Researcher: A tryptophan sits beside a tyrosine on a helix of this target, the antitoxin of a RelE/RelB toxin-antitoxin system from Clostridia. The binder is a nanobody of 115 residues, and numbering runs sequentially along each chain.

Target: MFTVNATDVRKEWADFINSVVREKPKIIKRTRDYVFVSNIDMIKEMLKAYTFTANVLNEDDGTVTISLNEIDIVVNGKDEDEALNLLVDDMIEYAEDFYNDFQYWYSAPNRREHLPYVLNILLQDNSEGVKKLIKCQRGKN

Starting design: QLQLVESGGGLVQAGGSMRLSCAASRNIGFMIVGWHRQAPGKQRELVAKITSNSIDYADSVKGRFTISRDNTKNTVYLQMNSLKVEDTAVYYCAAGAHDDKWDYWGQGTQVTVSS

Folding the sequences together gives this model.
Amino acid sequence: MFTVNATDVRKEWADFINSVVREKPKIIKRTRDYVFVSNIDMIKEMLKAYTFTANVLNEDDGTVTISLNEIDIVVNGKDEDEALNLLVDDMIEYAEDFYNDFQYWYSAPNRREHLPYVLNILLQDNSEGVKKLIKCQRGKN
Amino acid sequence: QLQLVESGGGLVQAGGSMRLSCAASRNIGFMIVGWHRQAPGKQRELVAKITSNSIDYADSVKGRFTISRDNTKNTVYLQMNSLKVEDTAVYYCAAGAHDDKWDYWGQGTQVTVSS
Repeated sequence: MFTVNATDVRKEWADFINSVVREKPKIIKRTRDYVFVSNIDMIKEMLKAYTFTANVLNEDDGTVTISLNEIDIVVNGKDEDEALNLLVDDMIEYAEDFYNDFQYWYSAPNRREHLPYVLNILLQDNSEGVKKLIKCQRGKN
Repeated sequence: QLQLVESGGGLVQAGGSMRLSCAASRNIGFMIVGWHRQAPGKQRELVAKITSNSIDYADSVKGRFTISRDNTKNTVYLQMNSLKVEDTAVYYCAAGAHDDKWDYWGQGTQVTVSS
């Protein structure tokens, strides 16, 4: 069954988890609450399209500005490498803030659309993983 | 944790101008940022706010005050022109995702307008 009652999940925890991990996603029903449960690899597949584009601008003073399009984050570094590292740090900090105060951020105007991007950031192992989510563009705009 | 530090306050003659700065310890481009003020004996009031797509002012400062931001410096500014004695207050920078639930506050900067 796609939907399983919470009482049955509690009784058969190990079998339920093994099925979700190894076979397919399921929904747990508790009264009128529904909880979607999936292994992480399937969630990563669902989120793989939620990547970032960033515009790179060389400033007149020799510094580099990078603007993230999907989330309003802008950084300036002494060169492109520094600016990209600053961008990744700010992306991670935003994603962690969002998760750690979830109801505050998720209920805010225009923040629901950020959720899949935030989750994709949080699922990366390290800063290098987050950096791979970013495609830099030059000379556009 | 996000920290906000206001600067630029002080003493100014009525009719003068002053620019306040709010420096953030990290990126605030995705946040709503507001300048608030509190005069002695009065409630704190929102003076100006800036979002990604809008700017709003209290009626008492419209046309005289301008809010702006420079996201490359994580800084929000309040340019105050044609200052009046009534503008005397402690000015606070605040940020958040909601315009009625300000999650982060600075310590404030005093603005004193003398006649």

How do they meet?

Modeller: Every structure and effect here comes from computation, and none is measured. The tryptophan is target Trp105, which touches binder Phe30 and Met31 in CDR1 and Ala97 in CDR3. Its neighbour, target Tyr104, lies against CDR3, while binder Arg26 forms salt bridges with target Glu93 and Asp97.

Researcher: The first trial combines G96W and H98V in CDR3. Which is predicted to bind more tightly, the variant or the start?

Modeller: The start, by a wide margin. Binder Gly96 only grazes target Tyr104, while binder His98 hydrogen-bonds to that residue's backbone and to target Ser107, and rests against Ala108. The variant has no reliable modelled pose. Added bulk or lost hydrogen bonds could be responsible, but the two substitutions cannot be separated.

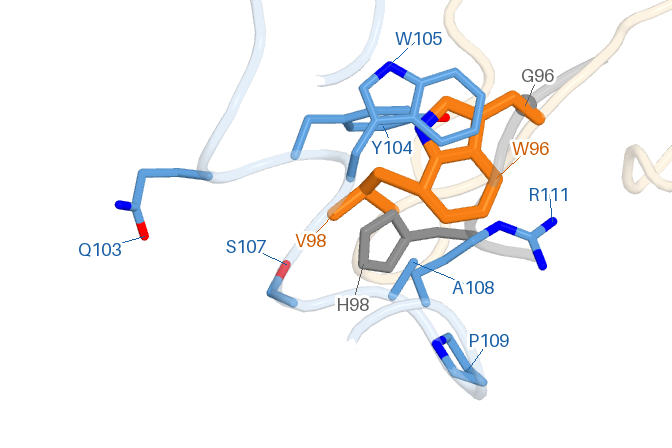
G96W and H98V are overlaid on the earlier pose near target Tyr104, Trp105, Ser107 and Ala108, with old side chains gray, new ones orange and target residues blue. In every panel, a dashed line is a polar contact in that particular model; the text follows the consensus of the predictions, so the two can differ.

Researcher: Is predicted binding lower or higher after G29K in CDR1?

Modeller: Much higher, and this variant becomes the current lead. The glycine hardly reaches target Asp72, whereas the lysine forms salt bridges with target Asp90 and Glu93. A long, positive side chain plausibly suits these acids, which lie about a helical turn apart. The pose also shifts: binder Arg26 loses its bridges to target Glu93 and Asp97, binder Asn27 hydrogen-bonds to both instead, and binder Phe30 gains contact with target Asp90.

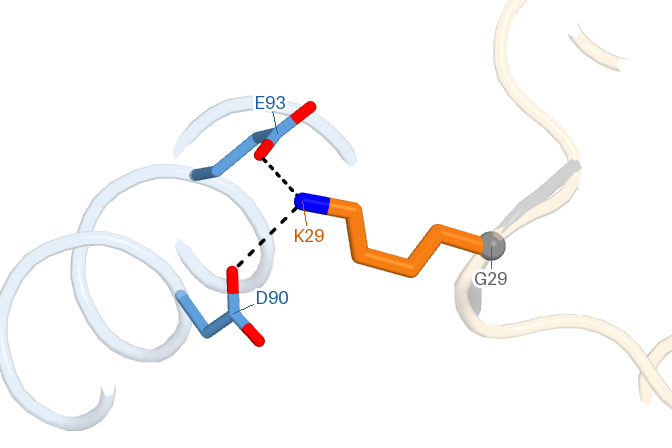
G29K is shown with target Asp90 and Glu93, the old binder overlaid on the new pose.

Researcher: What is the likely effect of A97L in CDR3?

Modeller: A predicted gain in binding, so it joins Lys29 in the current lead. Alanine already touches target Tyr104 and Trp105, and leucine extends that packing to Ala108 and Arg111. Its backbone keeps hydrogen bonds to target Asn110 and Arg111, though it loses one to Tyr104. The larger nonpolar side chain probably fills space that alanine leaves empty.

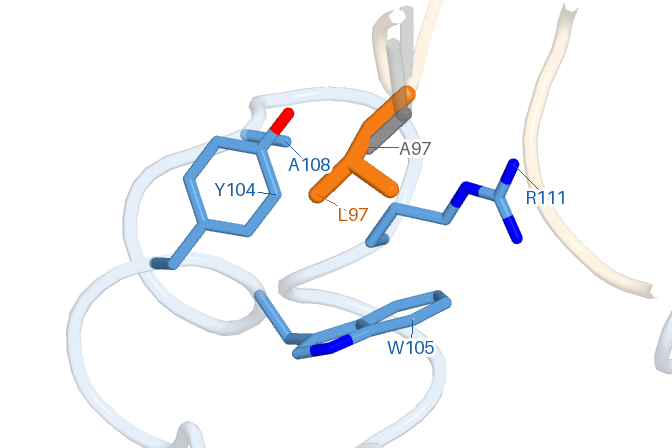
A97L is shown among target Tyr104, Trp105, Ala108 and Arg111.

Researcher: Is F30R in CDR1 beneficial, detrimental or neutral?

Modeller: Strongly detrimental, by prediction. Binder Phe30 lies against target Ile73, Tyr94 and Trp105, as well as Asp90 and Glu93. With arginine, the binder cannot be placed with confidence. Despite the nearby acids, a flexible charged chain seems a poor replacement for a flat nonpolar ring.

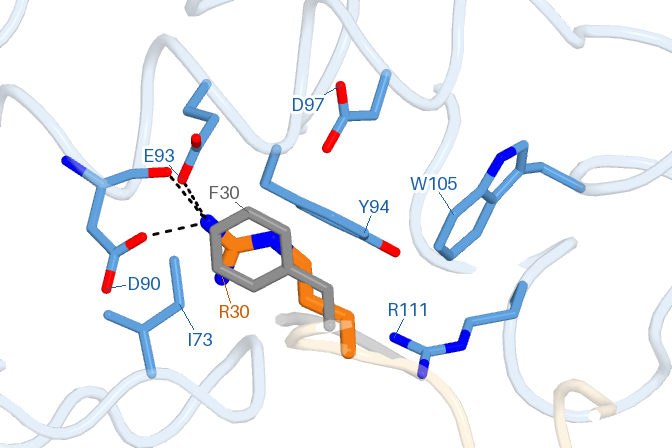
F30R is shown with target Ile73, Asp90, Glu93, Tyr94 and Trp105.

Researcher: Does H98W in CDR3 make a better or a worse binder?

Modeller: Neither; predicted binding stays comparable, and the histidine is retained. In the current lead it touches target Ala108 and Asn110, while tryptophan touches Ala108 and Pro109. The larger ring appears simply to exchange one loop contact for another.

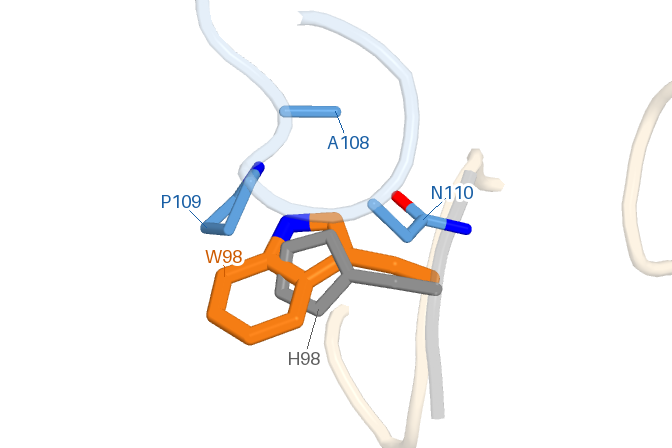
H98W is shown beside target Ala108, Pro109 and Asn110.

Researcher: Compare the L97Y variant with the current lead. Which is expected to bind more tightly?

Modeller: The current lead, by far. Tyrosine gains a hydrogen bond to target Asp101, but gives up leucine's packing against target Ala108 and Arg111. Binder Met31 also loses its contact with target Tyr104, and binder Asp103 its hydrogen bond to that residue. The rigid ring may be unable to fit without disturbing its neighbours.

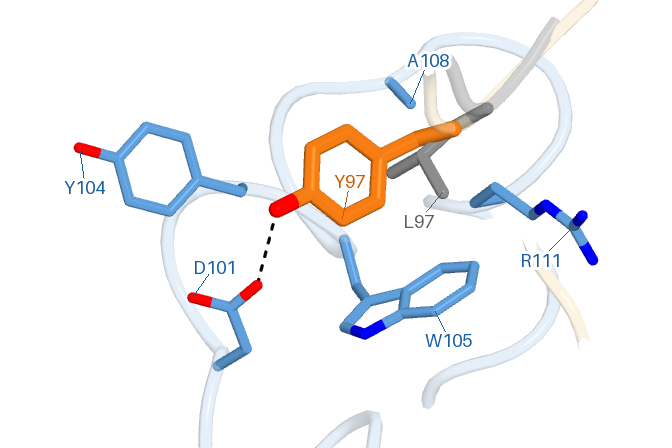
L97Y is shown with target Asp101, Tyr104, Trp105, Ala108 and Arg111.

Researcher: With K29R and L97V together, is binding lower or higher?

Modeller: Lower, in the prediction. Arginine preserves the salt bridges to target Asp90 and Glu93. The shorter valine still meets target Tyr104, Trp105 and Arg111, but loses Ala108 and the backbone hydrogen bond to Asn110. Reduced reach is a possible cause, although this trial isolates neither substitution.

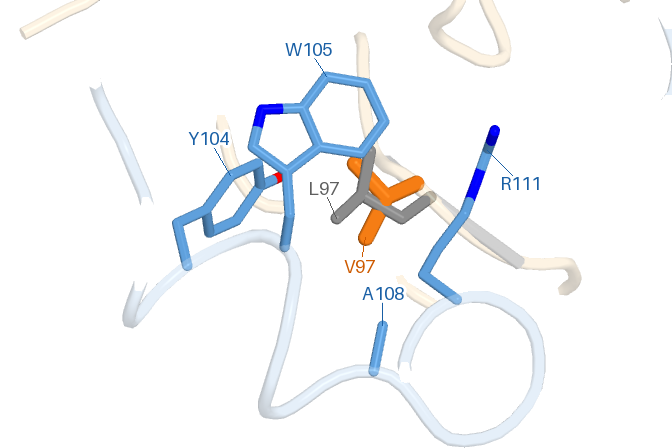
L97V is shown among target Tyr104, Trp105, Ala108 and Arg111.

Researcher: What is likely to follow from pairing L97Y with Y104F, both in the binder's CDR3?

Modeller: A large loss in predicted binding. The binder's own Tyr104 rests against target Tyr104, and phenylalanine does the same. Tyrosine at binder position 97 again loses the packing with target Ala108 and Arg111, and binder Asp103 parts from target Tyr104. L97Y does similar harm alone, so this says little about Y104F.

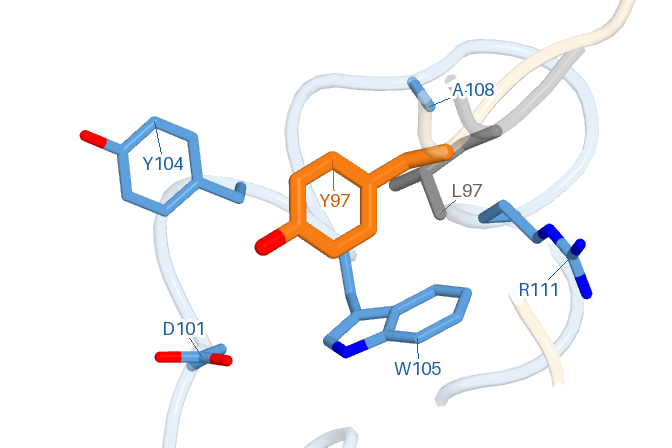
L97Y is shown near target Asp101, Tyr104, Trp105, Ala108 and Arg111.

Researcher: Which label fits F30L: beneficial, detrimental or neutral?

Modeller: Detrimental, with a large predicted loss. No dependable pose emerges, so leucine's contacts are unknown. Phenylalanine spans target Ile73, Tyr94 and Trp105, and the result suggests that doing so takes the size or flatness of a ring as well as nonpolar character.

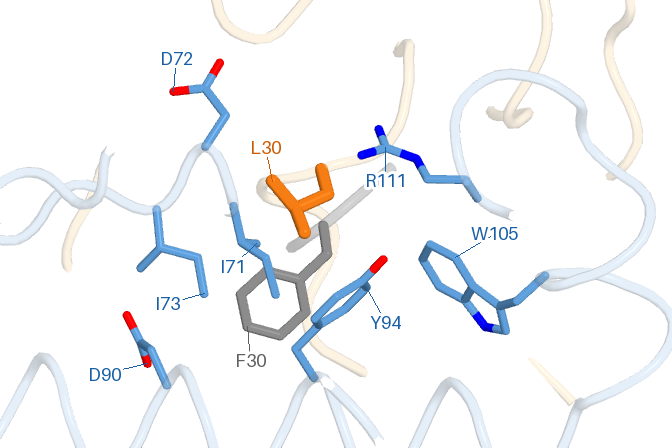
F30L is shown with target Ile73, Asp90, Tyr94 and Trp105.

Researcher: Would F30H give a better or a worse binder?

Modeller: A worse one, though the predicted drop is smaller than with leucine or arginine. Histidine keeps most of phenylalanine's packing and adds hydrogen bonds to target Asp90 and Asp97, but loses target Ile73. A ring seems to preserve part of the fit, with the larger, less polar one preferred. Binder Phe30 stays.

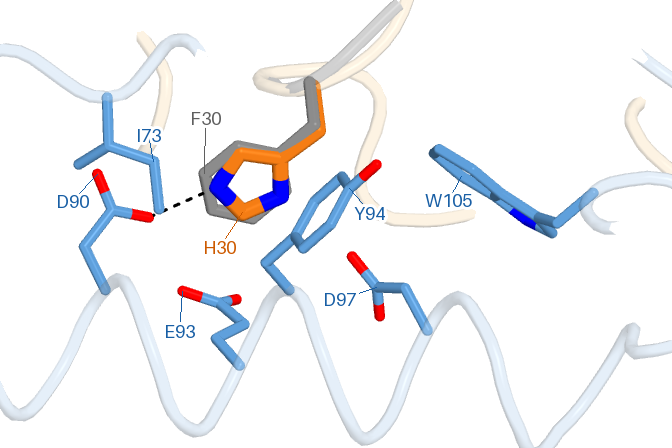
F30H is shown with target Ile73, Asp90, Glu93, Tyr94, Asp97 and Trp105.

Researcher: Take N53D in CDR2 with G96S in CDR3. Does that variant or the current lead bind more tightly?

Modeller: The current lead is predicted to bind far more tightly. Binder Asn53 only brushes target Asp72 and Val74, and aspartate makes no lasting contact. Serine, like glycine, scarcely meets target Tyr104. Yet the pose moves, and despite some new contacts, binder Lys29 loses its bridge to target Glu93 and binder Asn27 its hydrogen bond to target Asp97. Repulsion from target Asp72 or an altered CDR3 shape could contribute, but the local contacts do not settle it.

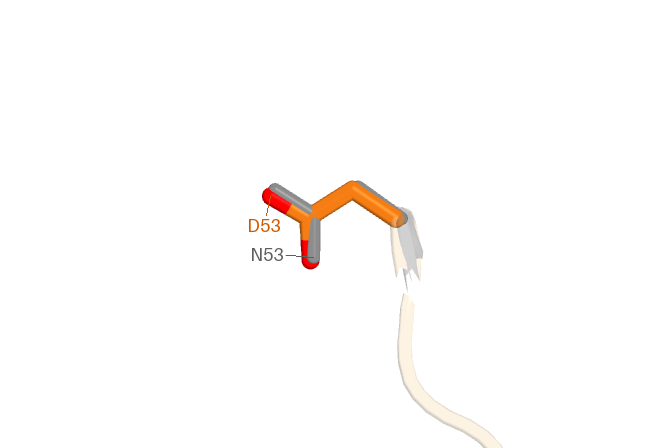
N53D is shown with the old binder overlaid on the new pose and no target residue near enough to draw.

Researcher: What effect is expected from L97P?

Modeller: A steep fall in modelled binding. Proline still touches target Tyr104 and Ala108, but loses leucine's packing against Trp105 and Arg111. Its side chain closes back onto the backbone, which probably both shortens its reach and constrains the loop.

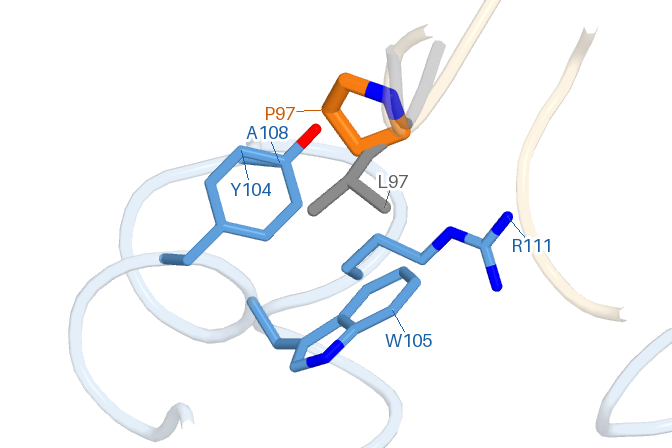
L97P is shown among target Tyr104, Trp105, Ala108 and Arg111.

Researcher: Are S52Q and N53S, together in CDR2, beneficial, detrimental or neutral?

Modeller: Beneficial in the prediction, and both enter the current lead. Binder Ser52 hydrogen-bonds to the backbone of target Asp72. The longer glutamine lies against target Asp72 and Ile73 and bonds to the backbone of Val74. At binder position 53, serine replaces a glancing contact with side-chain and backbone hydrogen bonds to target Asp72. The pair appears to secure CDR2 along this stretch, though neither can be credited alone.

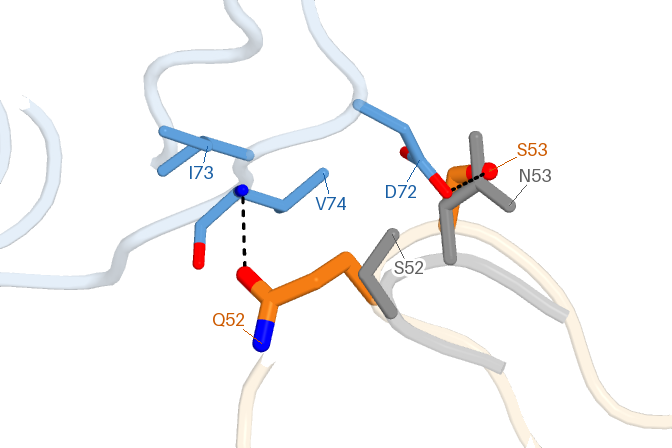
S52Q and N53S are shown beside target Asp72, Ile73 and Val74.

Researcher: Does L97F turn this into a better or a worse binder?

Modeller: A much worse one, as modelled. Phenylalanine keeps target Trp105, Ala108 and Arg111 and reaches Pro109, but leaves Tyr104. Binder Met31 also loses its packing with target Tyr104 and Trp105. As with tyrosine, an aromatic ring here seems to disrupt the surrounding fit.

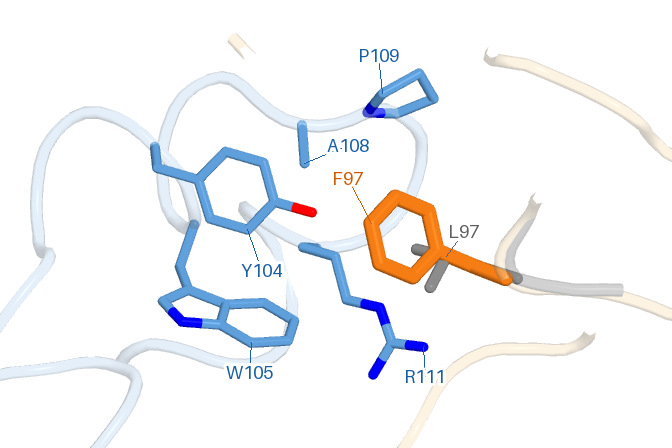
L97F is shown with target Tyr104, Trp105, Ala108, Pro109 and Arg111, the old binder overlaid on the new pose.

Researcher: Between the L97I variant and the current lead, which has the tighter predicted binding?

Modeller: Neither; they look equivalent, and leucine stays. Isoleucine meets the same target residues, Tyr104, Trp105, Ala108 and Arg111, and adds a backbone hydrogen bond to Asn110 without evident benefit. At this size, either branching pattern apparently fits.

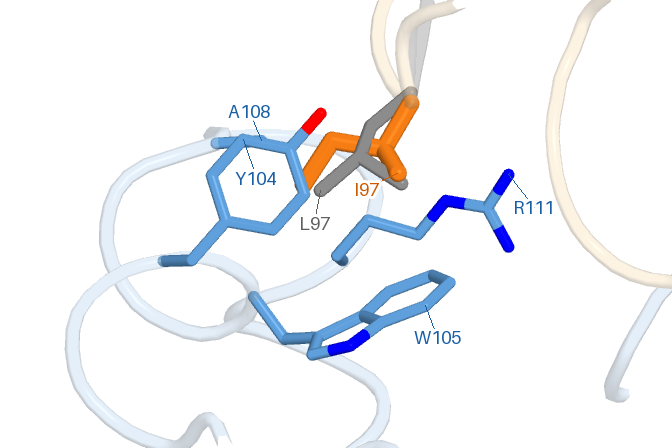
L97I is shown among target Tyr104, Trp105, Ala108 and Arg111.

Researcher: Does binding go down or up after S53K?

Modeller: It is predicted to be essentially unchanged, so serine remains. Lysine trades serine's hydrogen bonds to target Asp72 for a salt bridge, touches target Val74 and bonds to the backbone of target Leu68. The cost of ordering a long, flexible side chain may offset these contacts.

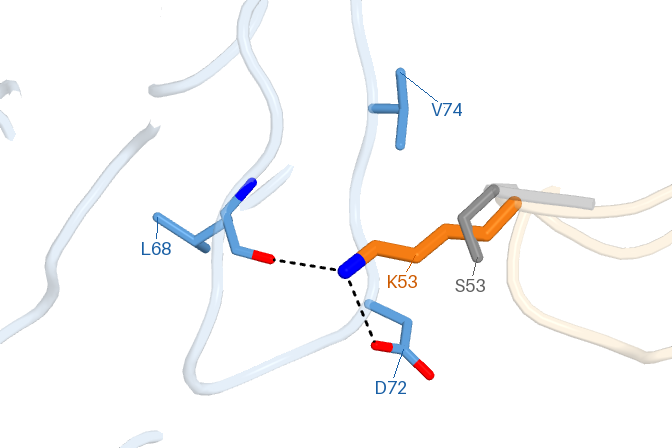
S53K is shown with target Leu68, Asp72 and Val74.

Researcher: What is L97D likely to do?

Modeller: It is expected to weaken binding greatly, and the variant has no trustworthy pose. Leucine lies against target Tyr104, Trp105, Ala108 and Arg111. A short, charged aspartate would probably be costly to strip of water there, even with an arginine nearby.

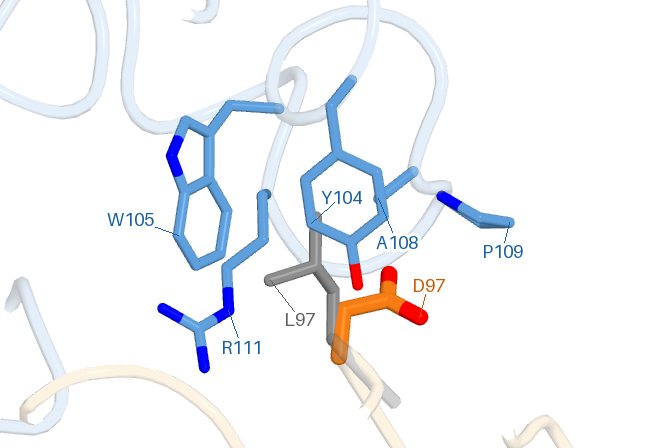
L97D is shown near target Tyr104, Trp105, Ala108, Pro109 and Arg111.

Researcher: How would you class K29L: beneficial, detrimental or neutral?

Modeller: Severely detrimental to predicted binding. Leucine touches target Asp72 but cannot form lysine's salt bridges with target Asp90 and Glu93. The pose shifts, with binder Arg26 leaving target Asp101 for Glu93 and Asp97, and binder Asn27 losing its hydrogen bonds to that pair. This resembles the arrangement with glycine, suggesting that the positive charge helps set the pose.

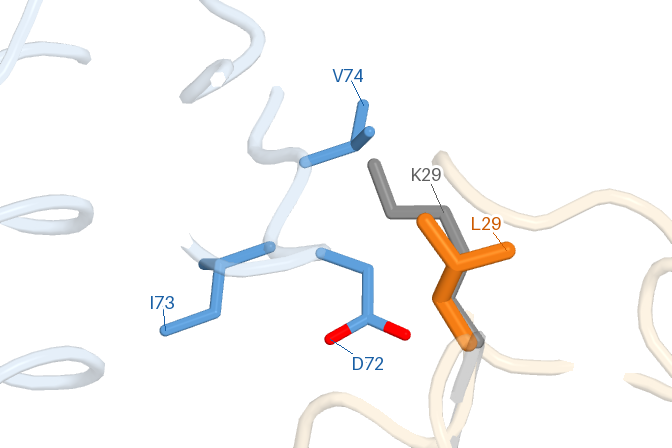
K29L is shown with target Asp72, Ile73 and Val74, the old binder overlaid on the new pose.

Researcher: Which design comes out best overall?

Modeller: The one carrying G29K, S52Q, N53S and A97L. It is predicted to bind far better than the start, and its interface is modelled with confidence.

Final design: QLQLVESGGGLVQAGGSMRLSCAASRNIKFMIVGWHRQAPGKQRELVAKITQSSIDYADSVKGRFTISRDNTKNTVYLQMNSLKVEDTAVYYCAAGLHDDKWDYWGQGTQVTVSS

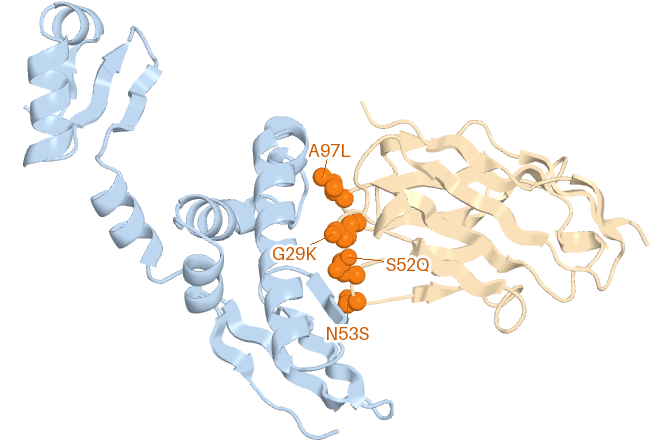
The whole final complex is shown with the target pale blue, the binder pale orange and the side chains that differ from the start as orange spheres.

Researcher: What does this target want from a binder?

Modeller: In CDR1, the predictions favor a positive side chain at position 29, with lysine facing target Asp90 and Glu93, and phenylalanine at 30 against target Ile73 and Tyr94. In CDR3, they favor leucine or isoleucine at 97 against target Tyr104, Trp105, Ala108 and Arg111. In CDR2, they favor glutamine at 52 paired with serine or lysine at 53, making polar contacts around target Asp72 and Val74. Binder position 98 accepts histidine or tryptophan.

They disfavor removing the charge at binder position 29, replacing the phenyl ring at 30, and putting an aromatic residue, proline or aspartate at 97. Replacing binder Gly96 or placing an acid at 53 also warrants caution, although that evidence comes only from paired substitutions.